Q: The target is a phosphoesterase from Eubacterium: MKKVIIISDSHGNLDNVRKIVEKEKNYDMVIHLGDLIGQDDLLKEICKCEIKCVRGNCDLMSENPLFDVVEVEKNKIFITHGHCFGVNFGVEKLCYAAEEEGCKIAMYGHTHYPANSVYGGIIVVNPGSVSQPRQLNHKPTYGILTVDDSGKLDVRIQYV

The starting design is an 84-residue minibinder: MTLEEKLKKIIKRIAVNSFLMGLSIDTAKDKIIEYLKENLGLSEEKIQELLKKYQKDIEEIYEEYKNGGLSPVEFARKREKRLQ

Co-folded model of the target and the binder:
Amino acid sequence: MKKVIIISDSHGNLDNVRKIVEKEKNYDMVIHLGDLIGQDDLLKEICKCEIKCVRGNCDLMSENPLFDVVEVEKNKIFITHGHCFGVNFGVEKLCYAAEEEGCKIAMYGHTHYPANSVYGGIIVVNPGSVSQPRQLNHKPTYGILTVDDSGKLDVRIQYV
Amino acid sequence: MTLEEKLKKIIKRIAVNSFLMGLSIDTAKDKIIEYLKENLGLSEEKIQELLKKYQKDIEEIYEEYKNGGLSPVEFARKREKRLQ
Repeated sequence: MKKVIIISDSHGNLDNVRKIVEKEKNYDMVIHLGDLIGQDDLLKEICKCEIKCVRGNCDLMSENPLFDVVEVEKNKIFITHGHCFGVNFGVEKLCYAAEEEGCKIAMYGHTHYPANSVYGGIIVVNPGSVSQPRQLNHKPTYGILTVDDSGKLDVRIQYV
Repeated sequence: MTLEEKLKKIIKRIAVNSFLMGLSIDTAKDKIIEYLKENLGLSEEKIQELLKKYQKDIEEIYEEYKNGGLSPVEFARKREKRLQ
């Protein structure tokens, strides 16, 4: 079984990431979907595992890519902050990009609203903001992806 | 990296982001102005100087987006390589 922690939009505050890694304990990878605001080294220090990062709209000087394709077991995952795919207005462009890249899963951030849905056969996930949630209850969130040995996948959103 | 190189990179990245969203050159310039003013504290005079200096760069990026025959993903990848 592979376990991936999905976080986004930390905006210079990784305190809740410390709580997440303490709580989850056993995980194989962390994905950070952008607006990390230059805390790349601190994130590595906290997580102590393989990390995949993409840059957000606030990360204009970052060396992280605008998007990436991450493979977990047999699942190709399109990851991006989403600001360049208009995710504030819908997931259509995001899902087209994911499909073009051969991915059945797309992960985005930017909105600070958690989401877990399906669009056009693509699993679409936003972990929400780990530090600056914008949904009504204002509780910080993150995502967990698990893939079992048969390739069966589960994605869920968690409160910090 | 010099201050000038940093400003060029920022301006070009905002333009790329804007055009991927389907925005006009004028709207992209508005976003550049907002960032340079609010995030870097530059004067209006300095901002206009920079926009004038990089006007052709912004137009080149726009033309590549509109007329380059690339998907949004292909365009983004190509611009990522040029920023290296």

Where do they meet?

A: Mostly on target loops carrying Arg55, Asp59 through Phe67, and His83 through Phe85, along with strand residue Phe78 and helical residues Ala97, Glu100 and Glu101. All structures and outcomes here are computed, not measured.

Q: Binder Pro72, in helix 4, has no stable target contact. Is p.Pro72Leu an upgrade or a downgrade?

A: Neither; the prediction is a sideways move. Leucine only grazes target Lys93, probably too lightly to matter. The starting design remains the current lead.

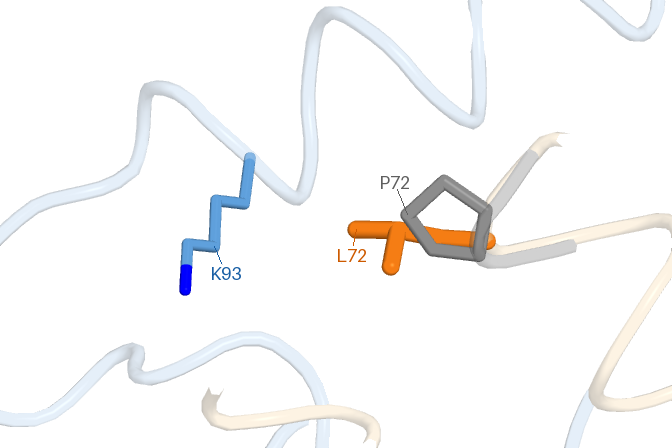
The p.Pro72Leu mutation near target Lys93, with the old side chain gray, the new one orange and the target blue. The close-ups each come from a single predicted structure, whose polar contacts are dashed; the discussion ignores those that don't recur across predictions.

Q: Also in helix 4, Val73 rests against target Phe67, Phe85, Ala97 and Glu101, while Arg77 touches Phe67 and forms a salt bridge with Glu101. How would a candidate carrying p.Val73Tyr and p.Arg77Met fare?

A: Likely far worse than the current lead. No reliable pose emerges. Tyrosine may be too bulky, and methionine cannot form the salt bridge, but their effects cannot be separated.

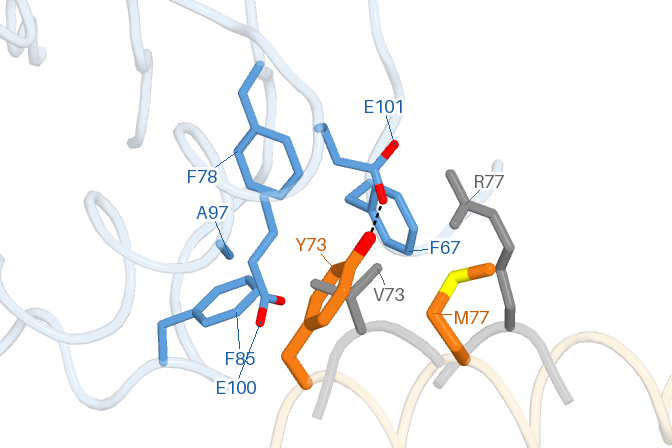
The p.Val73Tyr and p.Arg77Met mutations with target Phe67, Phe78, Phe85, Ala97, Glu100 and Glu101.

Q: Glu80, in binder helix 4, forms a salt bridge with target Arg55. Does p.Glu80Asp make a better binder?

A: Yes, it is predicted to, and this becomes the current lead. Aspartate keeps the bridge and adds a hydrogen bond to the backbone of target Leu66. The shorter side chain seems to place its carboxylate within reach of both.

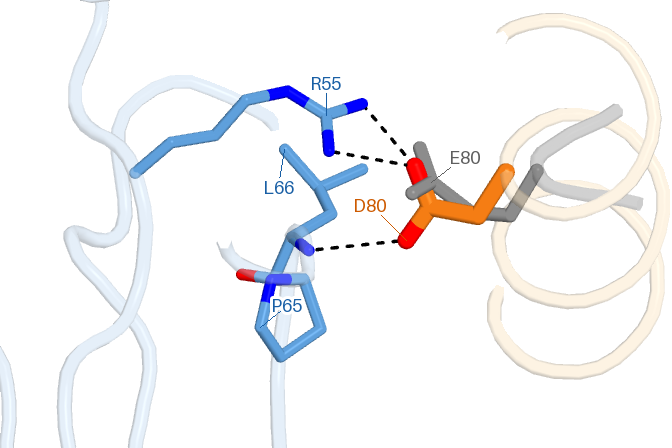
The p.Glu80Asp mutation with target Arg55, Pro65 and Leu66.

Q: Binder Val73 now sits among target Phe67, Phe85, Ala97, Glu100 and Glu101. Would p.Val73Thr outcompete the current lead?

A: No, it is predicted to lose by a wide margin. Threonine touches target Phe67, Phe78, Phe85 and Ala97 and hydrogen-bonds to Glu100. Binder Pro72 and Ala76 gain contacts, but Asn17 and Met21 leave target Cys84. Since threonine is about valine's size, the likely cost is a hydroxyl in a largely nonpolar pocket.

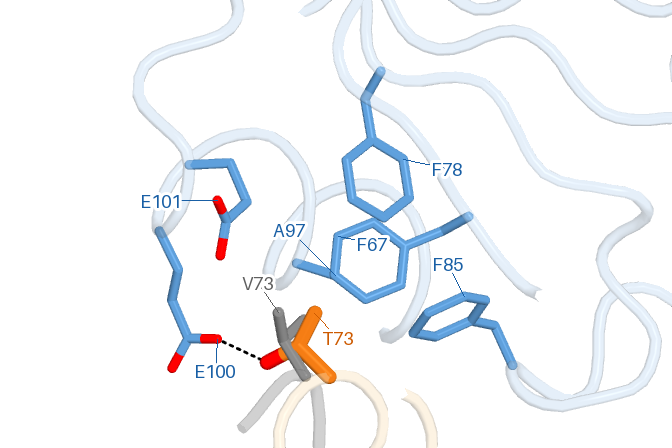
The p.Val73Thr mutation with target Phe67, Phe78, Phe85, Ala97, Glu100 and Glu101.

Q: Lys6, in binder helix 1, lies against target Met61. Where does p.Lys6Arg land relative to the current lead?

A: On par in the predictions, so it is not kept. Arginine also lies against Met61, and either long, positive side chain apparently serves.

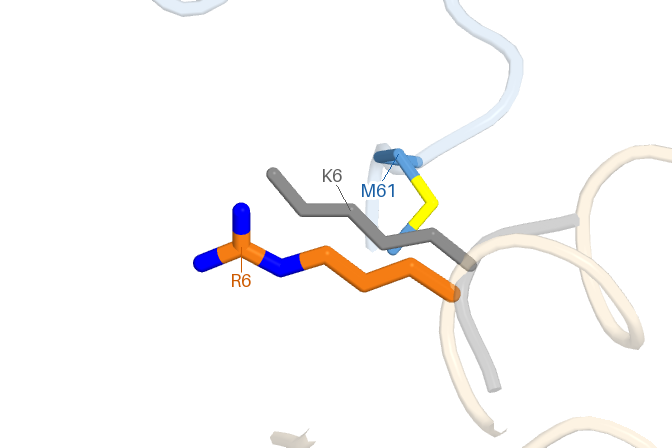
The p.Lys6Arg mutation with target Met61.

Q: Binder Arg77 touches target Phe67 and pairs with Glu101. Is p.Arg77Tyr an upgrade or a downgrade?

A: A large predicted downgrade. Tyrosine still touches Phe67, but the salt bridge disappears, as does binder Met21's contact with target Gly86. This suggests that packing cannot substitute for the positive charge here.

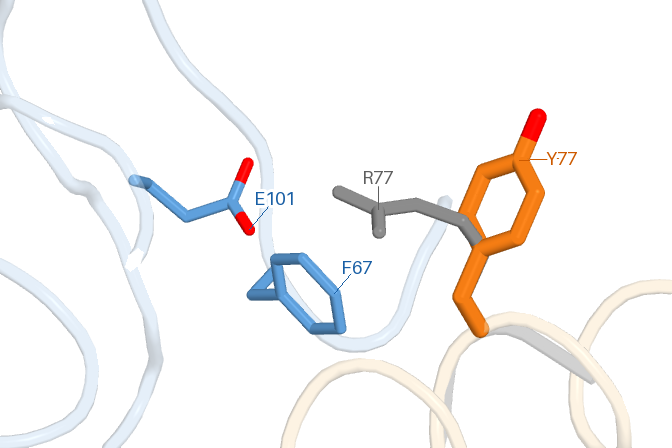
The p.Arg77Tyr mutation with target Phe67 and Glu101.

Q: Arg13, in binder helix 1, hydrogen-bonds to the backbone of target Leu60 and Ser62, and leans on Leu60 and the like-charged Arg55. How would the binder fare with p.Arg13Leu?

A: Likely far worse, with no dependable pose. Leucine removes the possible repulsion, but its side chain cannot make those hydrogen bonds, which probably anchor the helix to the loop.

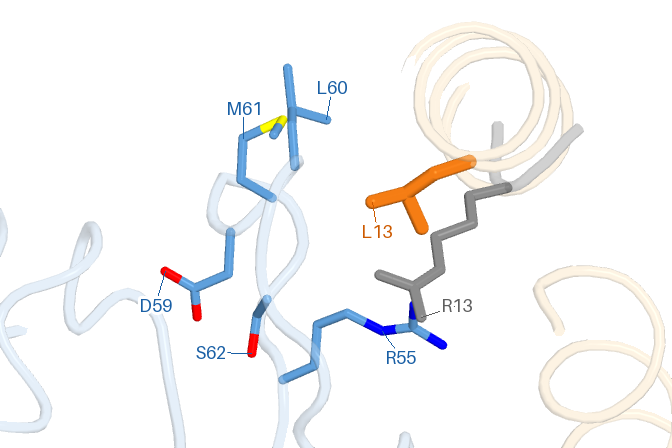
The p.Arg13Leu mutation with target Arg55, Asp59, Leu60, Met61 and Ser62.

Q: Leu20, in the same helix, touches target Cys84. Does p.Leu20Met make a better binder?

A: Yes, by prediction, and it joins Asp80 in the current lead. Methionine keeps Cys84 and also reaches target Leu66, while binder Val73 picks up target Phe78. A longer, flexible nonpolar chain plausibly fills this space better.

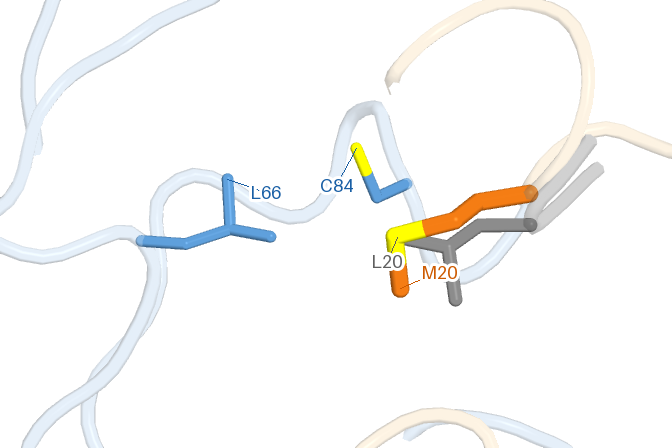
The p.Leu20Met mutation with target Leu66 and Cys84.

Q: Nearby in helix 1, Asn17 rests on target His83 and Cys84. Would p.Asn17Ile outcompete the current lead?

A: No, it is expected to lose heavily. Isoleucine keeps both contacts and adds target Leu66, but binder Asp80 loses its hydrogen bond to that residue's backbone, and Val73 loses target Phe78. A branched nonpolar group may disrupt the polar contacts around it.

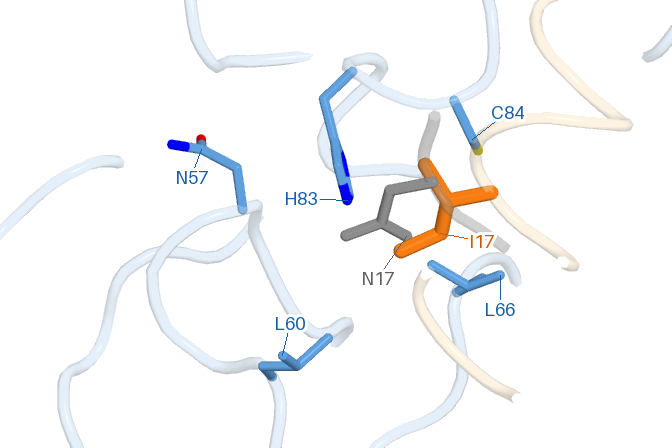
The p.Asn17Ile mutation with target Asn57, Leu60, Leu66, His83 and Cys84.

Q: Binder Val73 currently contacts target Phe67, Phe78, Phe85, Ala97 and Glu100. Where does p.Val73Lys land?

A: Below the current lead, as modelled. Lysine forms salt bridges with target Glu100 and Glu101 but gives up Phe78. Binder Asn17 trades contacts, while Ile10 and Met20 lose target Leu60 and Leu66, respectively. The new charge pairs apparently do not repay the disturbed packing.

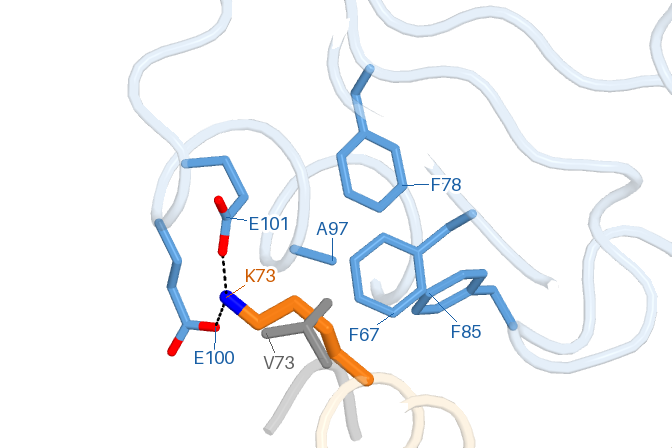
The p.Val73Lys mutation with target Phe67, Phe78, Phe85, Ala97, Glu100 and Glu101.

Q: With binder Val73 in that pocket and Arg77 against target Phe67 and Glu101, is p.Val73Gly plus p.Arg77Glu an upgrade or a downgrade?

A: A steep computed downgrade. Neither new residue holds a target contact, and the binder shifts, with its Leu70 forming a backbone hydrogen bond to target Cys84. Glycine presumably empties the pocket and glutamate may repel Glu101, though neither can be blamed alone.

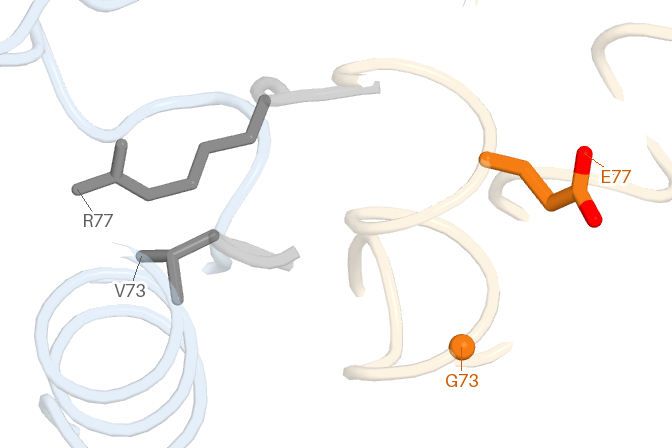
The p.Val73Gly and p.Arg77Glu mutations, with the old binder laid onto the new pose and no target residue close enough to draw.

Q: In binder helix 1, Asn17 and Met21 both touch target His83 and Cys84, and Met21 also meets Gly86. How would a candidate with p.Asn17Asp and p.Met21Glu fare?

A: Likely better, and both enter the current lead. Asp17 keeps its packing, gains a salt bridge with target Arg55 and hydrogen-bonds to His83, whereas Glu21 only brushes His83. The new polar contacts are a plausible reason, but neither mutation is assessed alone.

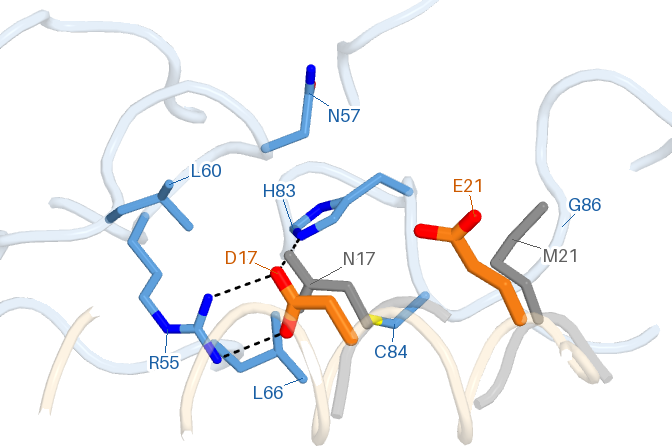
The p.Asn17Asp and p.Met21Glu mutations with target Arg55, Asn57, Leu60, Leu66, His83, Cys84 and Gly86.

Q: Binder Val73 still contacts target Phe67, Phe78, Phe85, Ala97 and Glu100. Does p.Val73Thr make this version a better binder?

A: No, a far worse one in the predictions. Threonine hydrogen-bonds to target Glu101 but loses Phe85 and Glu100. Binder Glu21 gains backbone hydrogen bonds to target Cys84 and Lys93, which seemingly cannot offset a polar group in the pocket.

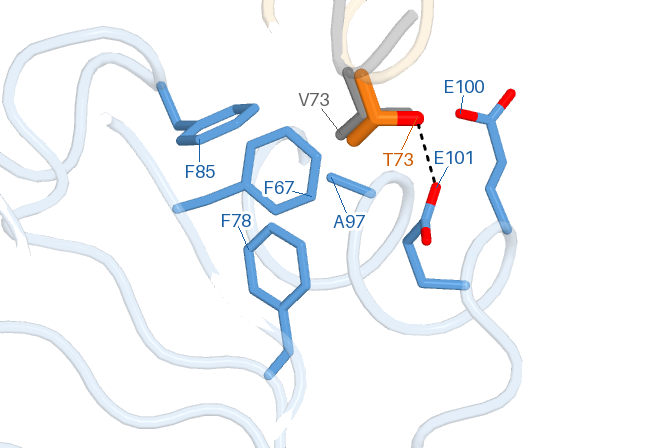
The p.Val73Thr mutation with target Phe67, Phe78, Phe85, Ala97, Glu100 and Glu101.

Q: Lys37, in binder helix 2, makes no lasting target contact. Would p.Lys37Arg outcompete the current lead?

A: Plausibly not; they are predicted to be evenly matched, and lysine stays. Arginine does not engage the target either, which probably explains the tie.

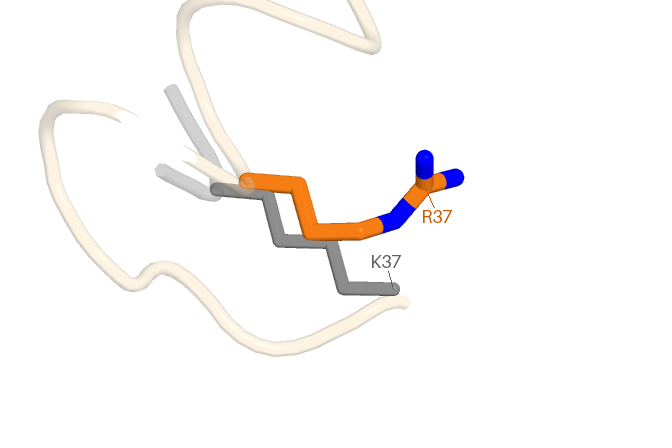
The p.Lys37Arg mutation, with no target residue close enough to draw.

Q: Tyr35, also in helix 2, leans on target Leu60, and binder Val73 occupies its phenylalanine-lined pocket. Where does p.Tyr35Glu with p.Val73Thr land?

A: Far below the current lead, as computed. Glu35 still touches Leu60. Thr73 hydrogen-bonds to target Glu100 and Glu101 but loses Phe85, and binder Ala76 loses target Leu66. The threonine alone already brings a large predicted loss, so the effect of Glu35 is unclear.

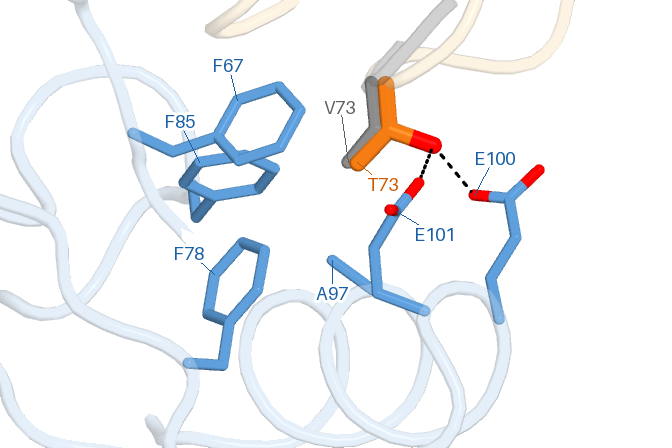
The p.Val73Thr mutation with target Phe67, Phe78, Phe85, Ala97, Glu100 and Glu101.

Q: Which design comes out best overall?

A: The one carrying p.Asn17Asp, p.Leu20Met, p.Met21Glu and p.Glu80Asp. It is predicted to bind far better than the starting design, with a confidently modelled interface.

Its sequence is: MTLEEKLKKIIKRIAVDSFMEGLSIDTAKDKIIEYLKENLGLSEEKIQELLKKYQKDIEEIYEEYKNGGLSPVEFARKRDKRLQ

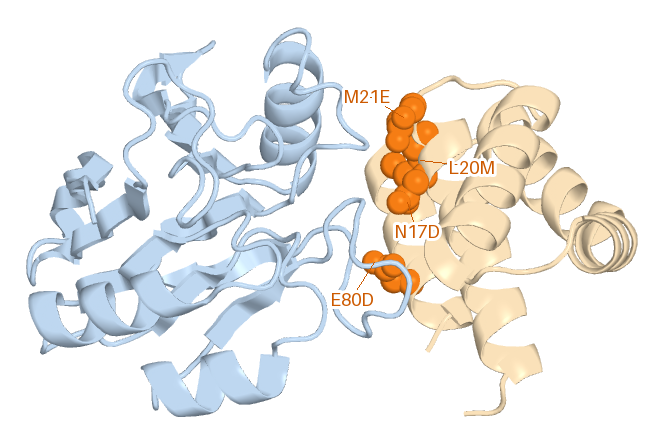
The final complex, with the target pale blue, the binder pale orange and side chains that differ from the start as orange spheres.

Q: What does this target want from a binder?

A: In binder helix 4, the predictions favor a compact, nonpolar valine at 73 against target Phe67, Phe78 and Phe85, a positive arginine at 77 for target Glu101, and a short acid at 80 reaching target Arg55 and the Leu66 backbone.

In helix 1, they favor arginine at 13 for hydrogen bonds to the target backbone and flexible methionine at 20 against target Leu66 and Cys84. Aspartate at 17, facing target Arg55 and His83, is favored together with glutamate at 21. Binder Lys9, Ile10, Ile14 and Tyr35 cover target Leu60 and Met61, though their individual importance is untested. Binder positions 6, 37 and 72 tolerate the substitutions tried.

The predictions argue against threonine or lysine at 73, tyrosine at 77, and branched nonpolar residues at 13 or 17. New polar contacts appear most useful when they leave the nonpolar packing around Val73 intact.